# Minibinder edits against a UspA domain-containing protein

The target is a UspA domain-containing protein.

Target sequence: MLSILLPTDFSKNSRNAIMYALEFFKYQNVKFYVMHAYRNEFYDHGELVSRDVFESVLNKVKTNSQNNLDKLLTELKQIAPNPRYTYHSISADNTLVEEANTIANEQNIDLIVMGTKGKSNARNIVFGSQTFQVLKYVQCPVLAIPENYNNTQPQKILFPTNYLIPYKRRELKLLSVLAKSYRSEIDVIYISTSSKLSMRQEDNQKFIKDTLSPNKVNFIIKDSKKIADAITNHIKDNTIEMITMINTQHSFLEDMLFPSTIDKVSLGLDIPLLAFQNTVRN

Starting binder sequence: MKFRFLLSGGEAFNAFQLQFREFEREGGSIDNAEEFKERFLAEFGDSVEDPEAATDRFLRFVILRR

Backbone model:
Amino acid sequence: MLSILLPTDFSKNSRNAIMYALEFFKYQNVKFYVMHAYRNEFYDHGELVSRDVFESVLNKVKTNSQNNLDKLLTELKQIAPNPRYTYHSISADNTLVEEANTIANEQNIDLIVMGTKGKSNARNIVFGSQTFQVLKYVQCPVLAIPENYNNTQPQKILFPTNYLIPYKRRELKLLSVLAKSYRSEIDVIYISTSSKLSMRQEDNQKFIKDTLSPNKVNFIIKDSKKIADAITNHIKDNTIEMITMINTQHSFLEDMLFPSTIDKVSLGLDIPLLAFQNTVRN
Amino acid sequence: MKFRFLLSGGEAFNAFQLQFREFEREGGSIDNAEEFKERFLAEFGDSVEDPEAATDRFLRFVILRR
């Protein structure tokens, strides 16, 4: 039984991510938690002039959230009457990040599925502001779905790694289960100017190989100093349909989320990202 | 602390709320609002659009929710 959190702001992009999840997980027994965290919306709309106005606006936002969630759940049950699925709704006066962390802990959420962008689509960045916040601060795996992306049967999955990360069996098993559903090949790519692995790297490669033993796995070394370019080229050249990254304190994914300049985060992510959260502080 | 773009609206609110919770964990409260404002602006002021007004709006929100 998988427990999956589906944040929504009722946008087309959030709906696309939900539809992706309903099709992608169709062979799994799933509890879906459809969540609307409306504190930011309330904060953005409000004239903060008096308690009477504050309370009136808050009650309206709360009521609209519940009504919209009820309508959405009714639609999802009609669209996906899959007997493997159960649906729960969560309407919360909280931020997305705080509520997602709370629910992930309380309900033992296995994965958050969300769009890469939401209601506001900032130009020149890969992820919308809410998705960046979840990737940065929520201690739960995230599957981020690009807008208008609907290929729910990935044939090839890319997993870039340097073999120096503290790999967790639970996270690799989640990748393994998702890949197995569609007999996906997994390309584990090490991008380096050296073709030799240290003893630690060899041990970690063996751990990945053993944990992904149910899957078809290709271990690839790519000679390059330009990690983002090598990833982009491999995605294009091999028709990669999903990319998996582990977020650690000094990882490529963290550098992508926290660039030091105005530089675009330019991986060009037109495919789903499966992100694992292995930050030092839980 | 690196921020790659100026925070505004809901993004700024998320940052304020996370920092205010940390402030409360250290023994602060809305009664110490000026101390929070000074600390936030010193550390994150360059990362927030219209930082004085944004901080005042956040603190007003906290007061009204009390």
């Amino acid at each position: 039984m998988l427990s999956i959190l589906l944040p929504t702001d009722f946008s087309k992009n959030s709906r696309n991510a939900i539809m992706y999840a309903l099709e992608f997980f169709k062979y799994q027994n799933v509890k879906f938690y459809v969540m609307h965290a409306y504190r930011n919306e309330f904060y953005d709309h409000g004239e903060l002039v008096s308690r009477d106005v504050f309370e009136s606006v808050l009650n309206k936002v709360k009521t609209n959230s519940q009504n919209n969630l009820d309508k959405l759940l009714t639609e999802l049950k009609q669209i996906a009457p899959n007997p493997r699925y159960t649906y729960h709704s969560i309407s919360a006066d909280n931020t997305l990040v705080e509520e997602a962390n709370t629910i992930a802990n309380e309900q033992n959420i296995d994965l958050i599925v969300m769009g890469t962008k939401g209601k506001s689509n900032a130009r020149n960045i890969v992820f919308g502001s809410q998705t960046f916040q979840v990737l940065k601060y929520v201690q739960c795996p995230v599957l981020a779905i690009p807008e208008n992306y609907n290929n729910t049967q990935p044939q090839k999955i890319l997993f870039p790694t340097n073999y120096l990360i503290p790999y967790k069996r639970r996270e690799l098993k989640l990748l393994s289960v998702l890949a197995k559903s569609y007999r996906s090949e997994i390309d584990v790519i090490y991008i380096s100017t050296s073709s030799k692995l240290s003893m630690r790297q060899e041990d970690n490669q063996k751990f990945i190989k053993d944990t992904l033993s149910p899957n078809k796995v290709n271990f690839i070394i790519k000679d390059s100093k330009k990690i983002a370019d090598a990833i982009t080229n491999h995605i294009k050249d091999n028709t990669i349909e999903m990319i998996t990254m582990i977020n650690t304190q000094h990882s490529f994914l963290e550098d992508m989320l926290f660039p030091s300049t105005i530089d675009k985060v330019s991986l060009g992510l037109d495919i789903p990202l499966l992100a694992f959260q292995n930050t030092v502080r839980n | 602390m690196k921020f790659r773009f100026l925070l505004s609206g809901g993004e700024a609110f998320n940052a304020f709320q996370l920092q205010f919770r940390e402030f409360e964990r250290e023994g602060g409260s809305i009664d110490n609002a000026e101390e929070f404002k000074e600390r936030f602006l010193a550390e994150f002021g360059d990362s927030v659009e219209d930082p004085e007004a944004a901080t005042d709006r956040f603190l007003r929100f906290v007061i009204l929710r009390r």

None of these binders has been made or assayed, so all structures and binding effects here are predictions.

## Design 1: Glu11Met

Here's my read on Glu11Met: probably no real difference in predicted affinity from the starting binder, our first baseline. Binder Glu11, in helix 1, rests against target Ser129. Methionine keeps that contact and also reaches target Gln130, while binder Arg57 and Arg60 stop packing against target Leu48. The glutamate's charge seems to contribute little, and the baseline stays as it is.

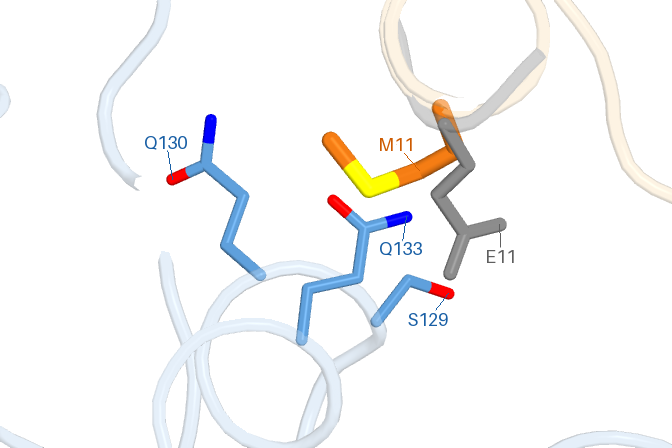
Glu11Met, with the old side chain in gray, the new one in orange, and target Ser129, Gln130 and Gln133 in blue. The close-ups each come from a single predicted structure, whose polar contacts are dashed; the description keeps to bonds found in a majority of the models.

## Design 2: Arg66Trp

Computationally, the binder carrying Arg66Trp binds comparably to the baseline. Arg66, the binder's last residue, hydrogen-bonds through its backbone to target Arg51, whereas tryptophan only grazes that residue. Chain ends are often mobile, which may be why this bond counts for little. The edit is not kept.

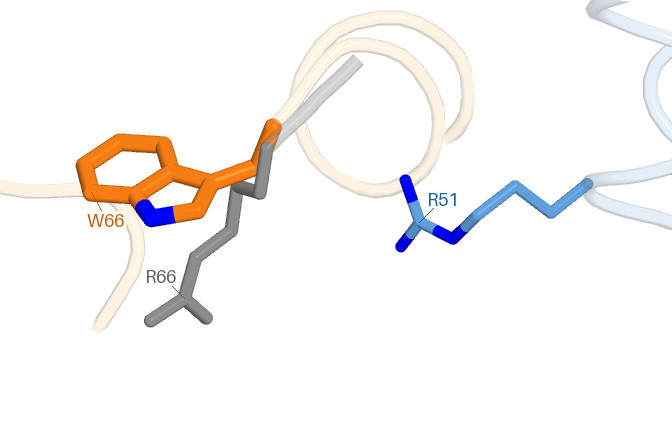
Arg66Trp beside target Arg51.

## Design 3: Lys2Gln

Lys2Gln on the binder: predicted binding is flat against the baseline. Binder Lys2 sits in a loop and just brushes target Ser260, and glutamine finds no lasting partner. Some packing against target Leu48 and Arg39 disappears elsewhere, at no apparent cost. Lysine stays.

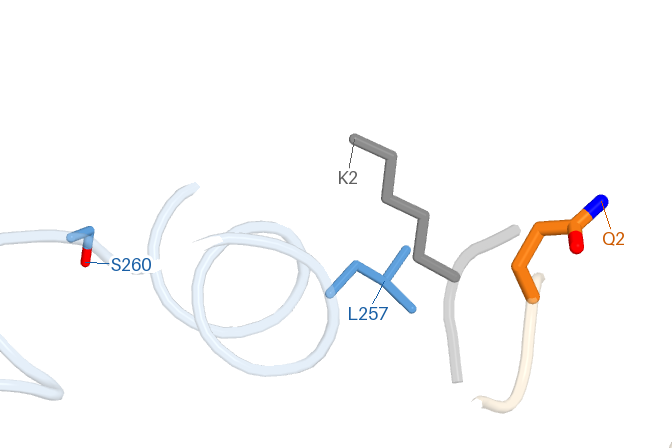
Lys2Gln with target Leu257 and Ser260.

## Design 4: Phe13Ile

My read on Phe13Ile: probably a large gain in predicted affinity. In binder helix 1, Phe13 lies against target Arg39, Tyr43 and Thr95. Isoleucine holds on to these and adds target Asn40. Its neighbors also engage more: binder Asn14 now packs against target Val97 and hydrogen-bonds to target Gln130, and binder Gln17 bonds to target Asn94. Binder Arg57 and Arg60 give up some contact with the target loop containing Gly46 and Leu48.

Both side chains are hydrophobic, so shape is the likely difference. A compact, branched residue may let the helix settle where a bulky ring does not. This design becomes the baseline.

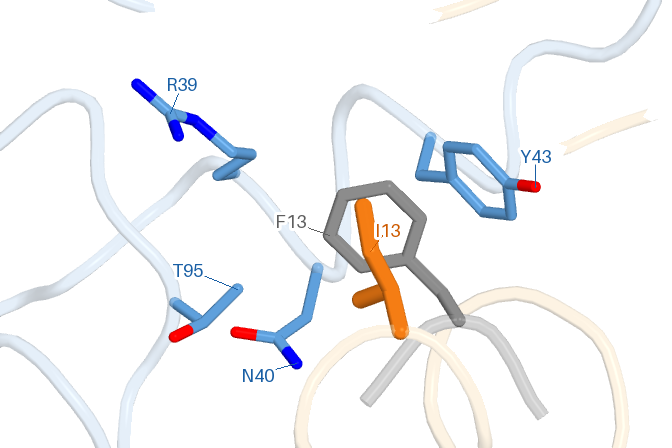
Phe13Ile among target Arg39, Asn40, Tyr43 and Thr95.

## Design 5: Arg57His

Computationally, the binder carrying Arg57His binds less well than the baseline. Arg57, in binder helix 3, packs against target Tyr43 and hydrogen-bonds to its backbone. Histidine does the same and also touches target Leu48, while binder Arg60 gains bonds to the backbone of target Leu48 and Val49. These contacts do not explain the loss, a reminder that a busier interface need not be a better one. Arginine is retained.

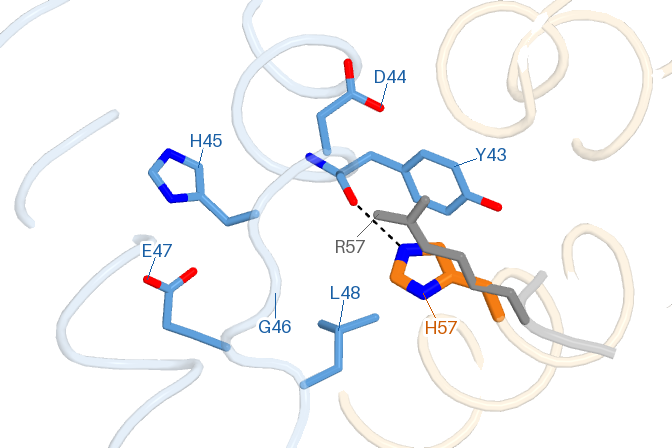
Arg57His alongside the target stretch from Tyr43 to Leu48.

## Design 6: Ala15Ile

Ala15Ile on the binder: predicted binding is up on the baseline. Ala15, in binder helix 1, scarcely reaches target Gln133 and Tyr137. Isoleucine is long enough to lie against Tyr137, and no contacts change elsewhere. Covering part of that aromatic ring with a nonpolar side chain plausibly accounts for the gain. The baseline is now Phe13Ile + Ala15Ile.

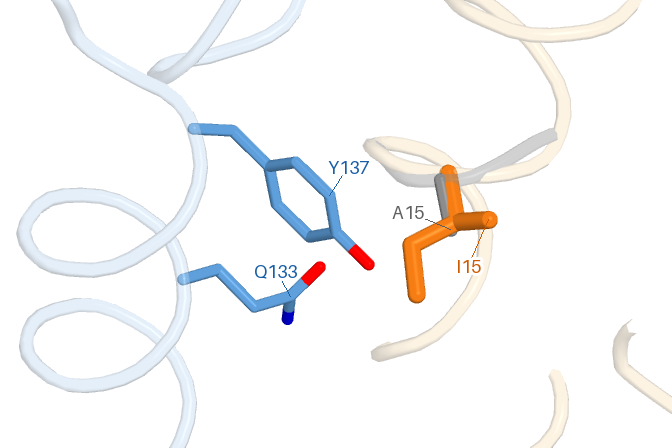
Ala15Ile with target Gln133 and Tyr137.

## Design 7: Leu18His

Here's my read on Leu18His: probably a large loss in predicted affinity. Leu18, further along binder helix 1, nestles against target Val97 and Tyr137. Histidine makes no stable contact with the target. Nearby contacts reshuffle too: target Thr95 trades binder Ile13 for binder Asn14, which loses its bond to the backbone of target Val97. A polar ring appears poorly suited to this hydrophobic patch, and the edit is dropped.

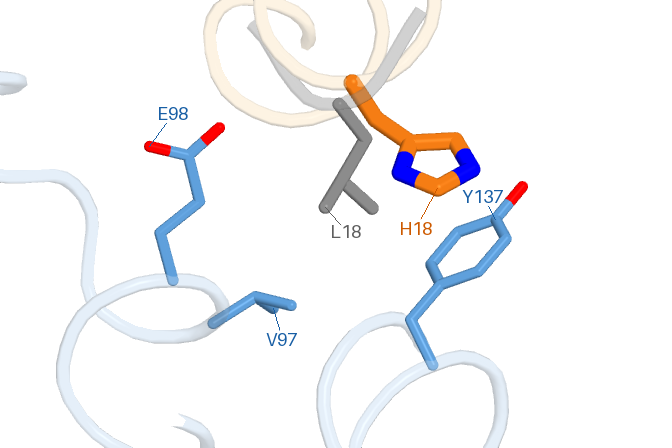
Leu18His with target Val97, Glu98 and Tyr137.

## Design 8: Lys2His

In the computed comparison, the binder carrying Lys2His binds about as well as the baseline. Binder Lys2 only skims target Pro259 in this baseline, and histidine has no consistent contact. There seems to be little here to lose, and the baseline is unchanged.

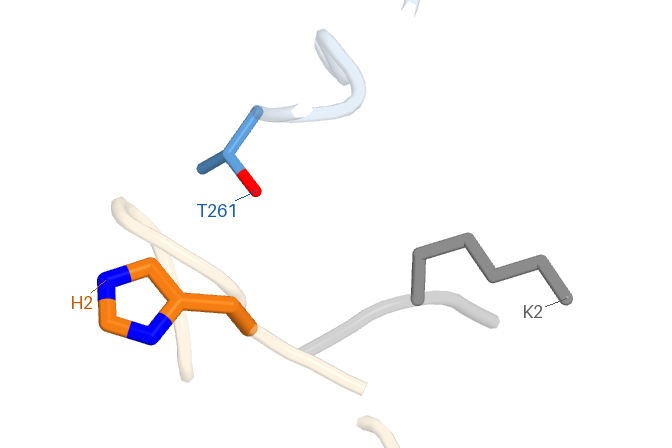
Lys2His near target Thr261, with the old binder laid onto the new pose.

## Design 9: Arg57Val

Arg57Val on the binder: predicted binding is down from the baseline. Here binder Arg57 forms a salt bridge with target Asp44, in addition to its packing and backbone bond with target Tyr43. Valine keeps only the packing, and binder Phe58 also loses its backbone bond to Tyr43.

The missing polar contacts may contribute, but histidine keeps the Tyr43 bond and still falls short. Arginine's reach and positive charge, which both replacements largely lack, are a more consistent guess. Arg57 stays.

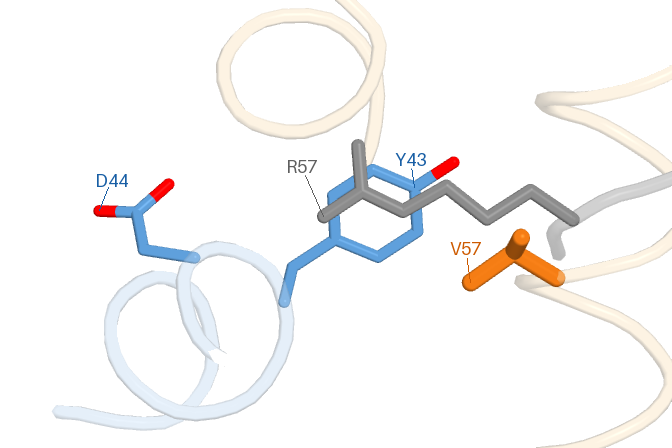
Arg57Val beside target Tyr43 and Asp44.

## Design 10: Lys2Arg

My read on Lys2Arg: probably no real change in predicted affinity. Arginine preserves the charge but swaps lysine's faint touch on target Pro259 for no persistent contact. With glutamine, histidine and arginine all neutral in effect, binder position 2 appears to lie outside the working interface. The edit is not carried forward.

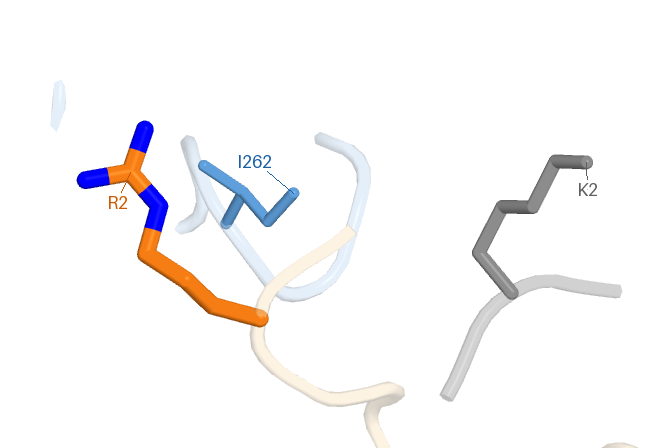
Lys2Arg near target Ile262, with the old binder superimposed on the new pose.

## Design 11: Arg65Gln

Computationally, the binder carrying Arg65Gln binds on a par with the baseline. Arg65, in binder helix 3, leans on target Phe54 and forms a salt bridge with target Asp93, but it also sits near the positive target Arg39. Glutamine retains the Phe54 contact and sheds both charge interactions. The lost attraction and the relieved repulsion may roughly cancel. The baseline keeps Arg65.

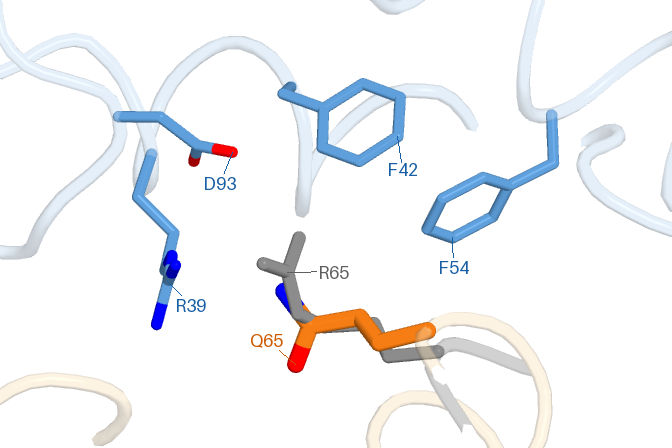
Arg65Gln among target Arg39, Phe42, Phe54 and Asp93.

## Design 12: Leu18Glu

Leu18Glu on the binder: predicted binding is sharply down from the baseline. Like histidine, glutamate gives up leucine's packing against target Val97 and Tyr137 and finds no steady replacement. Binder Ile13 also loses contact with target Asn40 and Thr95. New contacts elsewhere, such as binder Phe3 against target Phe132, evidently do not compensate. That both polar replacements fare so badly suggests this position needs a hydrophobic side chain. Leucine stays.

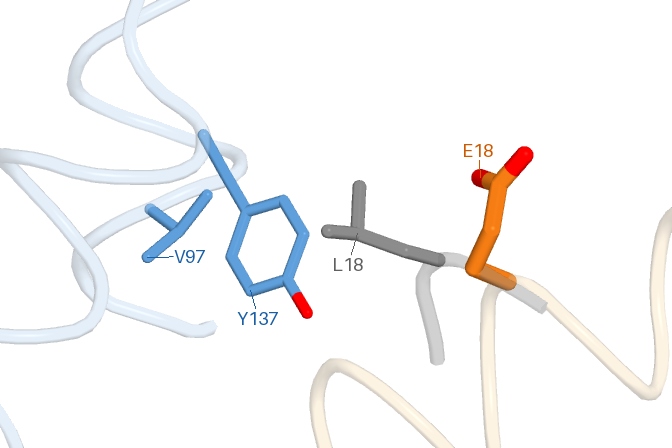
Leu18Glu with target Val97 and Tyr137.

## Design 13: Ile13Asn

Here's my read on Ile13Asn: probably a loss in predicted affinity. Binder Ile13 fits against target Arg39, Asn40, Tyr43 and Thr95, and asparagine exchanges all that packing for a hydrogen bond to Asn40. Asparagine is also smaller than the original phenylalanine, so reducing bulk is apparently only part of the story. The site seems to prefer a side chain that is both compact and nonpolar, and Ile13 is retained.

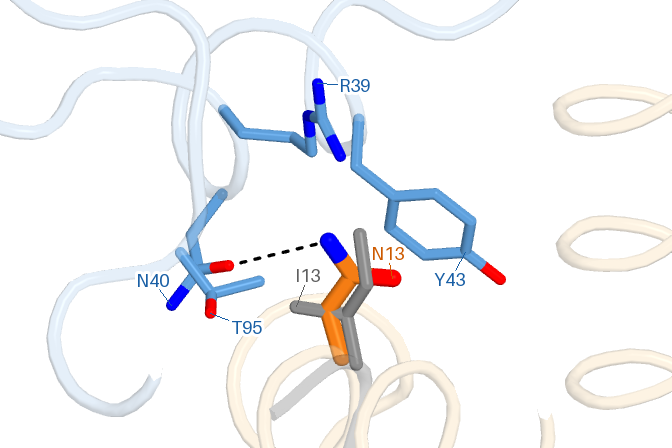
Ile13Asn among target Arg39, Asn40, Tyr43 and Thr95.

## Design 14: Glu11Asp

Computationally, the binder carrying Glu11Asp binds more favorably than the baseline. Both residues touch target Ser129 and bond through their backbone to target Gln133, but aspartate adds a hydrogen bond to target Gln130. Next door, the backbone of binder Gly10 gains bonds to target Asn40, Asp44 and Gln130. Some contacts lapse, including the salt bridge from binder Arg57 to target Asp44.

The charge is unchanged, so the shorter side chain probably places its carboxylate better and lets the adjoining loop settle. Methionine, tried on an earlier baseline, touches Gln130 without bonding to it and brings no gain. The baseline becomes Glu11Asp + Phe13Ile + Ala15Ile.

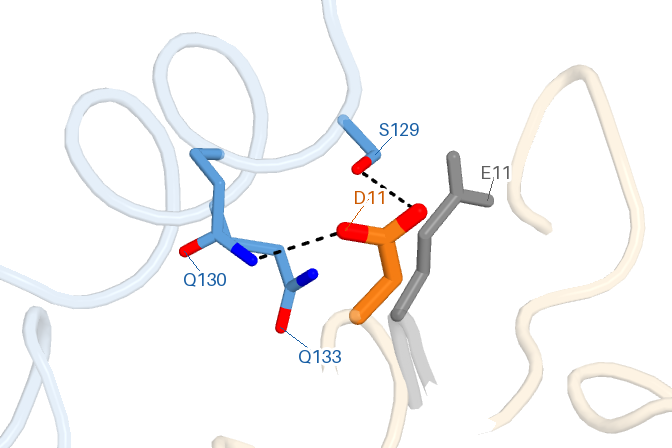
Glu11Asp with target Ser129, Gln130 and Gln133.

## Design 15: Asn14Ala

Asn14Ala on the binder: predicted binding is far below the baseline. Asn14, in binder helix 1, hydrogen-bonds to target Asn40, Gln130 and Gln133 and to the backbone of target Val97. Its amide can both donate and accept hydrogen bonds, whereas alanine's methyl group merely rests against target Thr95 and Val97. Binder Gly10 and Asp11 lose their bonds to target Gln130 as well, suggesting that Asn14 organizes a wider polar network. The edit is dropped.

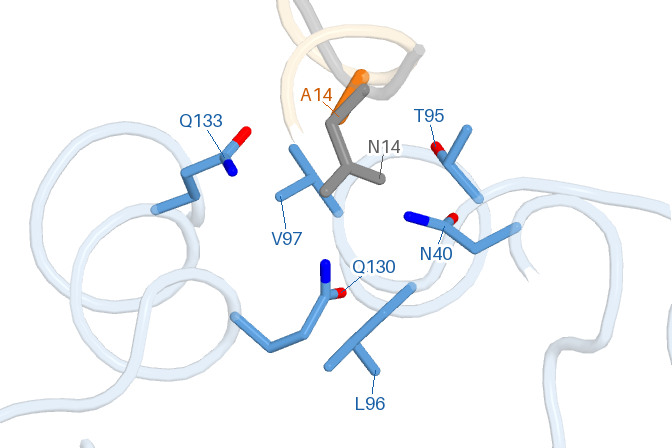
Asn14Ala among target Asn40, Thr95, Val97, Gln130 and Gln133.

## Design 16: Gln17Arg

My read on Gln17Arg: probably a large drop in predicted affinity. Gln17, a turn beyond Asn14 on the binder helix, hydrogen-bonds to target Arg39, Asn94, Thr95 and Glu98. Arginine trades these bonds for a salt bridge with Glu98 and brings its positive charge close to Arg39. Binder Ile15 also comes away from target Tyr137. A neutral amide probably suits this site because it can bond to target residues of either charge while repelling neither. Gln17 stays.

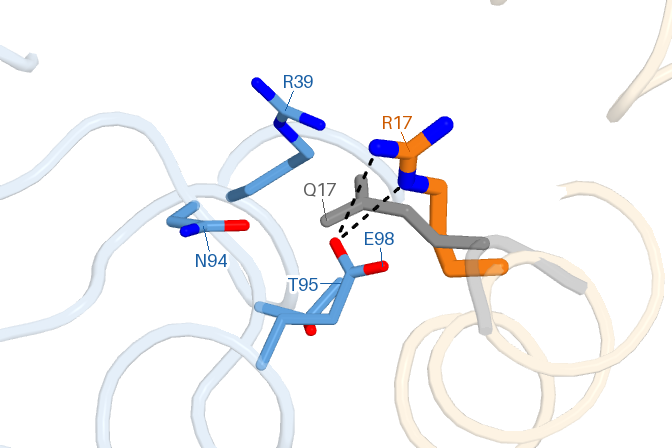
Gln17Arg among target Arg39, Asn94, Thr95 and Glu98.

## Design 17: Gly9Lys

Computationally, the binder carrying Gly9Lys binds less favorably than the baseline. At this binder loop position, glycine and lysine alike make only glancing contact with target Tyr43 and Asp44. The differences lie elsewhere: binder Gly10 loses its bond to target Gln130, and binder Asn14 its bond to target Gln133. Binder Arg60 exchanges a salt bridge with target Glu47 for bonds to the nearby target backbone. Glycine may permit a loop shape that supports the polar network. The edit is not kept.

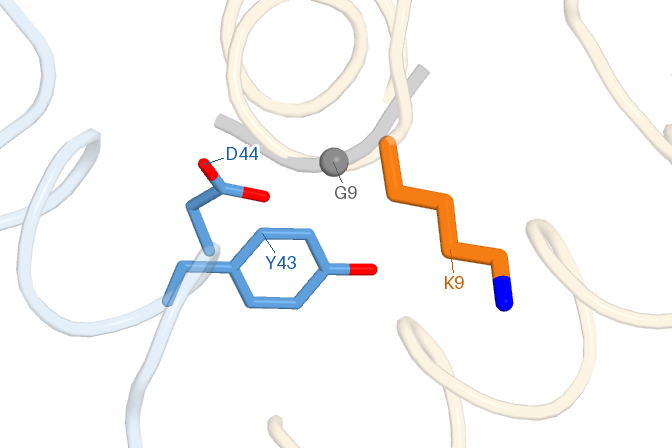
Gly9Lys beside target Tyr43 and Asp44.

## The resulting binder

The best design overall is Glu11Asp + Phe13Ile + Ala15Ile. It is predicted to bind far better than the starting binder, and its interface is modelled with confidence.

Final binder sequence: MKFRFLLSGGDAINIFQLQFREFEREGGSIDNAEEFKERFLAEFGDSVEDPEAATDRFLRFVILRR

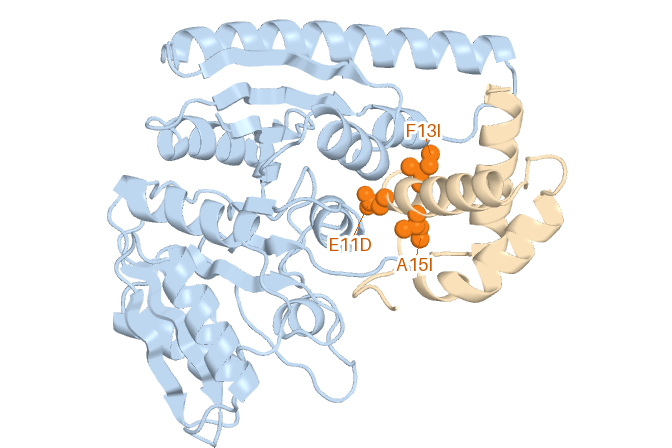
The whole final complex, with the target in pale blue, the binder in pale orange, and the side chains of Glu11Asp + Phe13Ile + Ala15Ile as orange spheres.

## What this target wants from a binder

The predictions favor a binder whose helix 1 combines close nonpolar packing with well-placed hydrogen bonds. For packing, they favor compact Ile13 against target Arg39, Asn40, Tyr43 and Thr95, Ile15 against target Tyr137, and Leu18 against target Val97 and Tyr137. For hydrogen bonding, they favor the neutral amides of binder Asn14 and Gln17, along with the short Asp11 beside target Gln130 and glycine at binder position 9.

In binder helix 3, arginine is preferred to histidine or valine at position 57, next to target Tyr43. Binder Phe61 also lies against target Phe42, Tyr43 and Phe54, although no edit tests its importance. Binder positions 2, 65 and 66 tolerate the replacements tried without benefiting from them.

On the binder, the predictions argue against a bulky ring or a polar residue at 13, a polar or charged residue at 18, removing the amide at 14, and lysine at 9. They also disfavor a positive charge at 17, where a salt bridge to target Glu98 comes with lost hydrogen bonds and a close approach to target Arg39.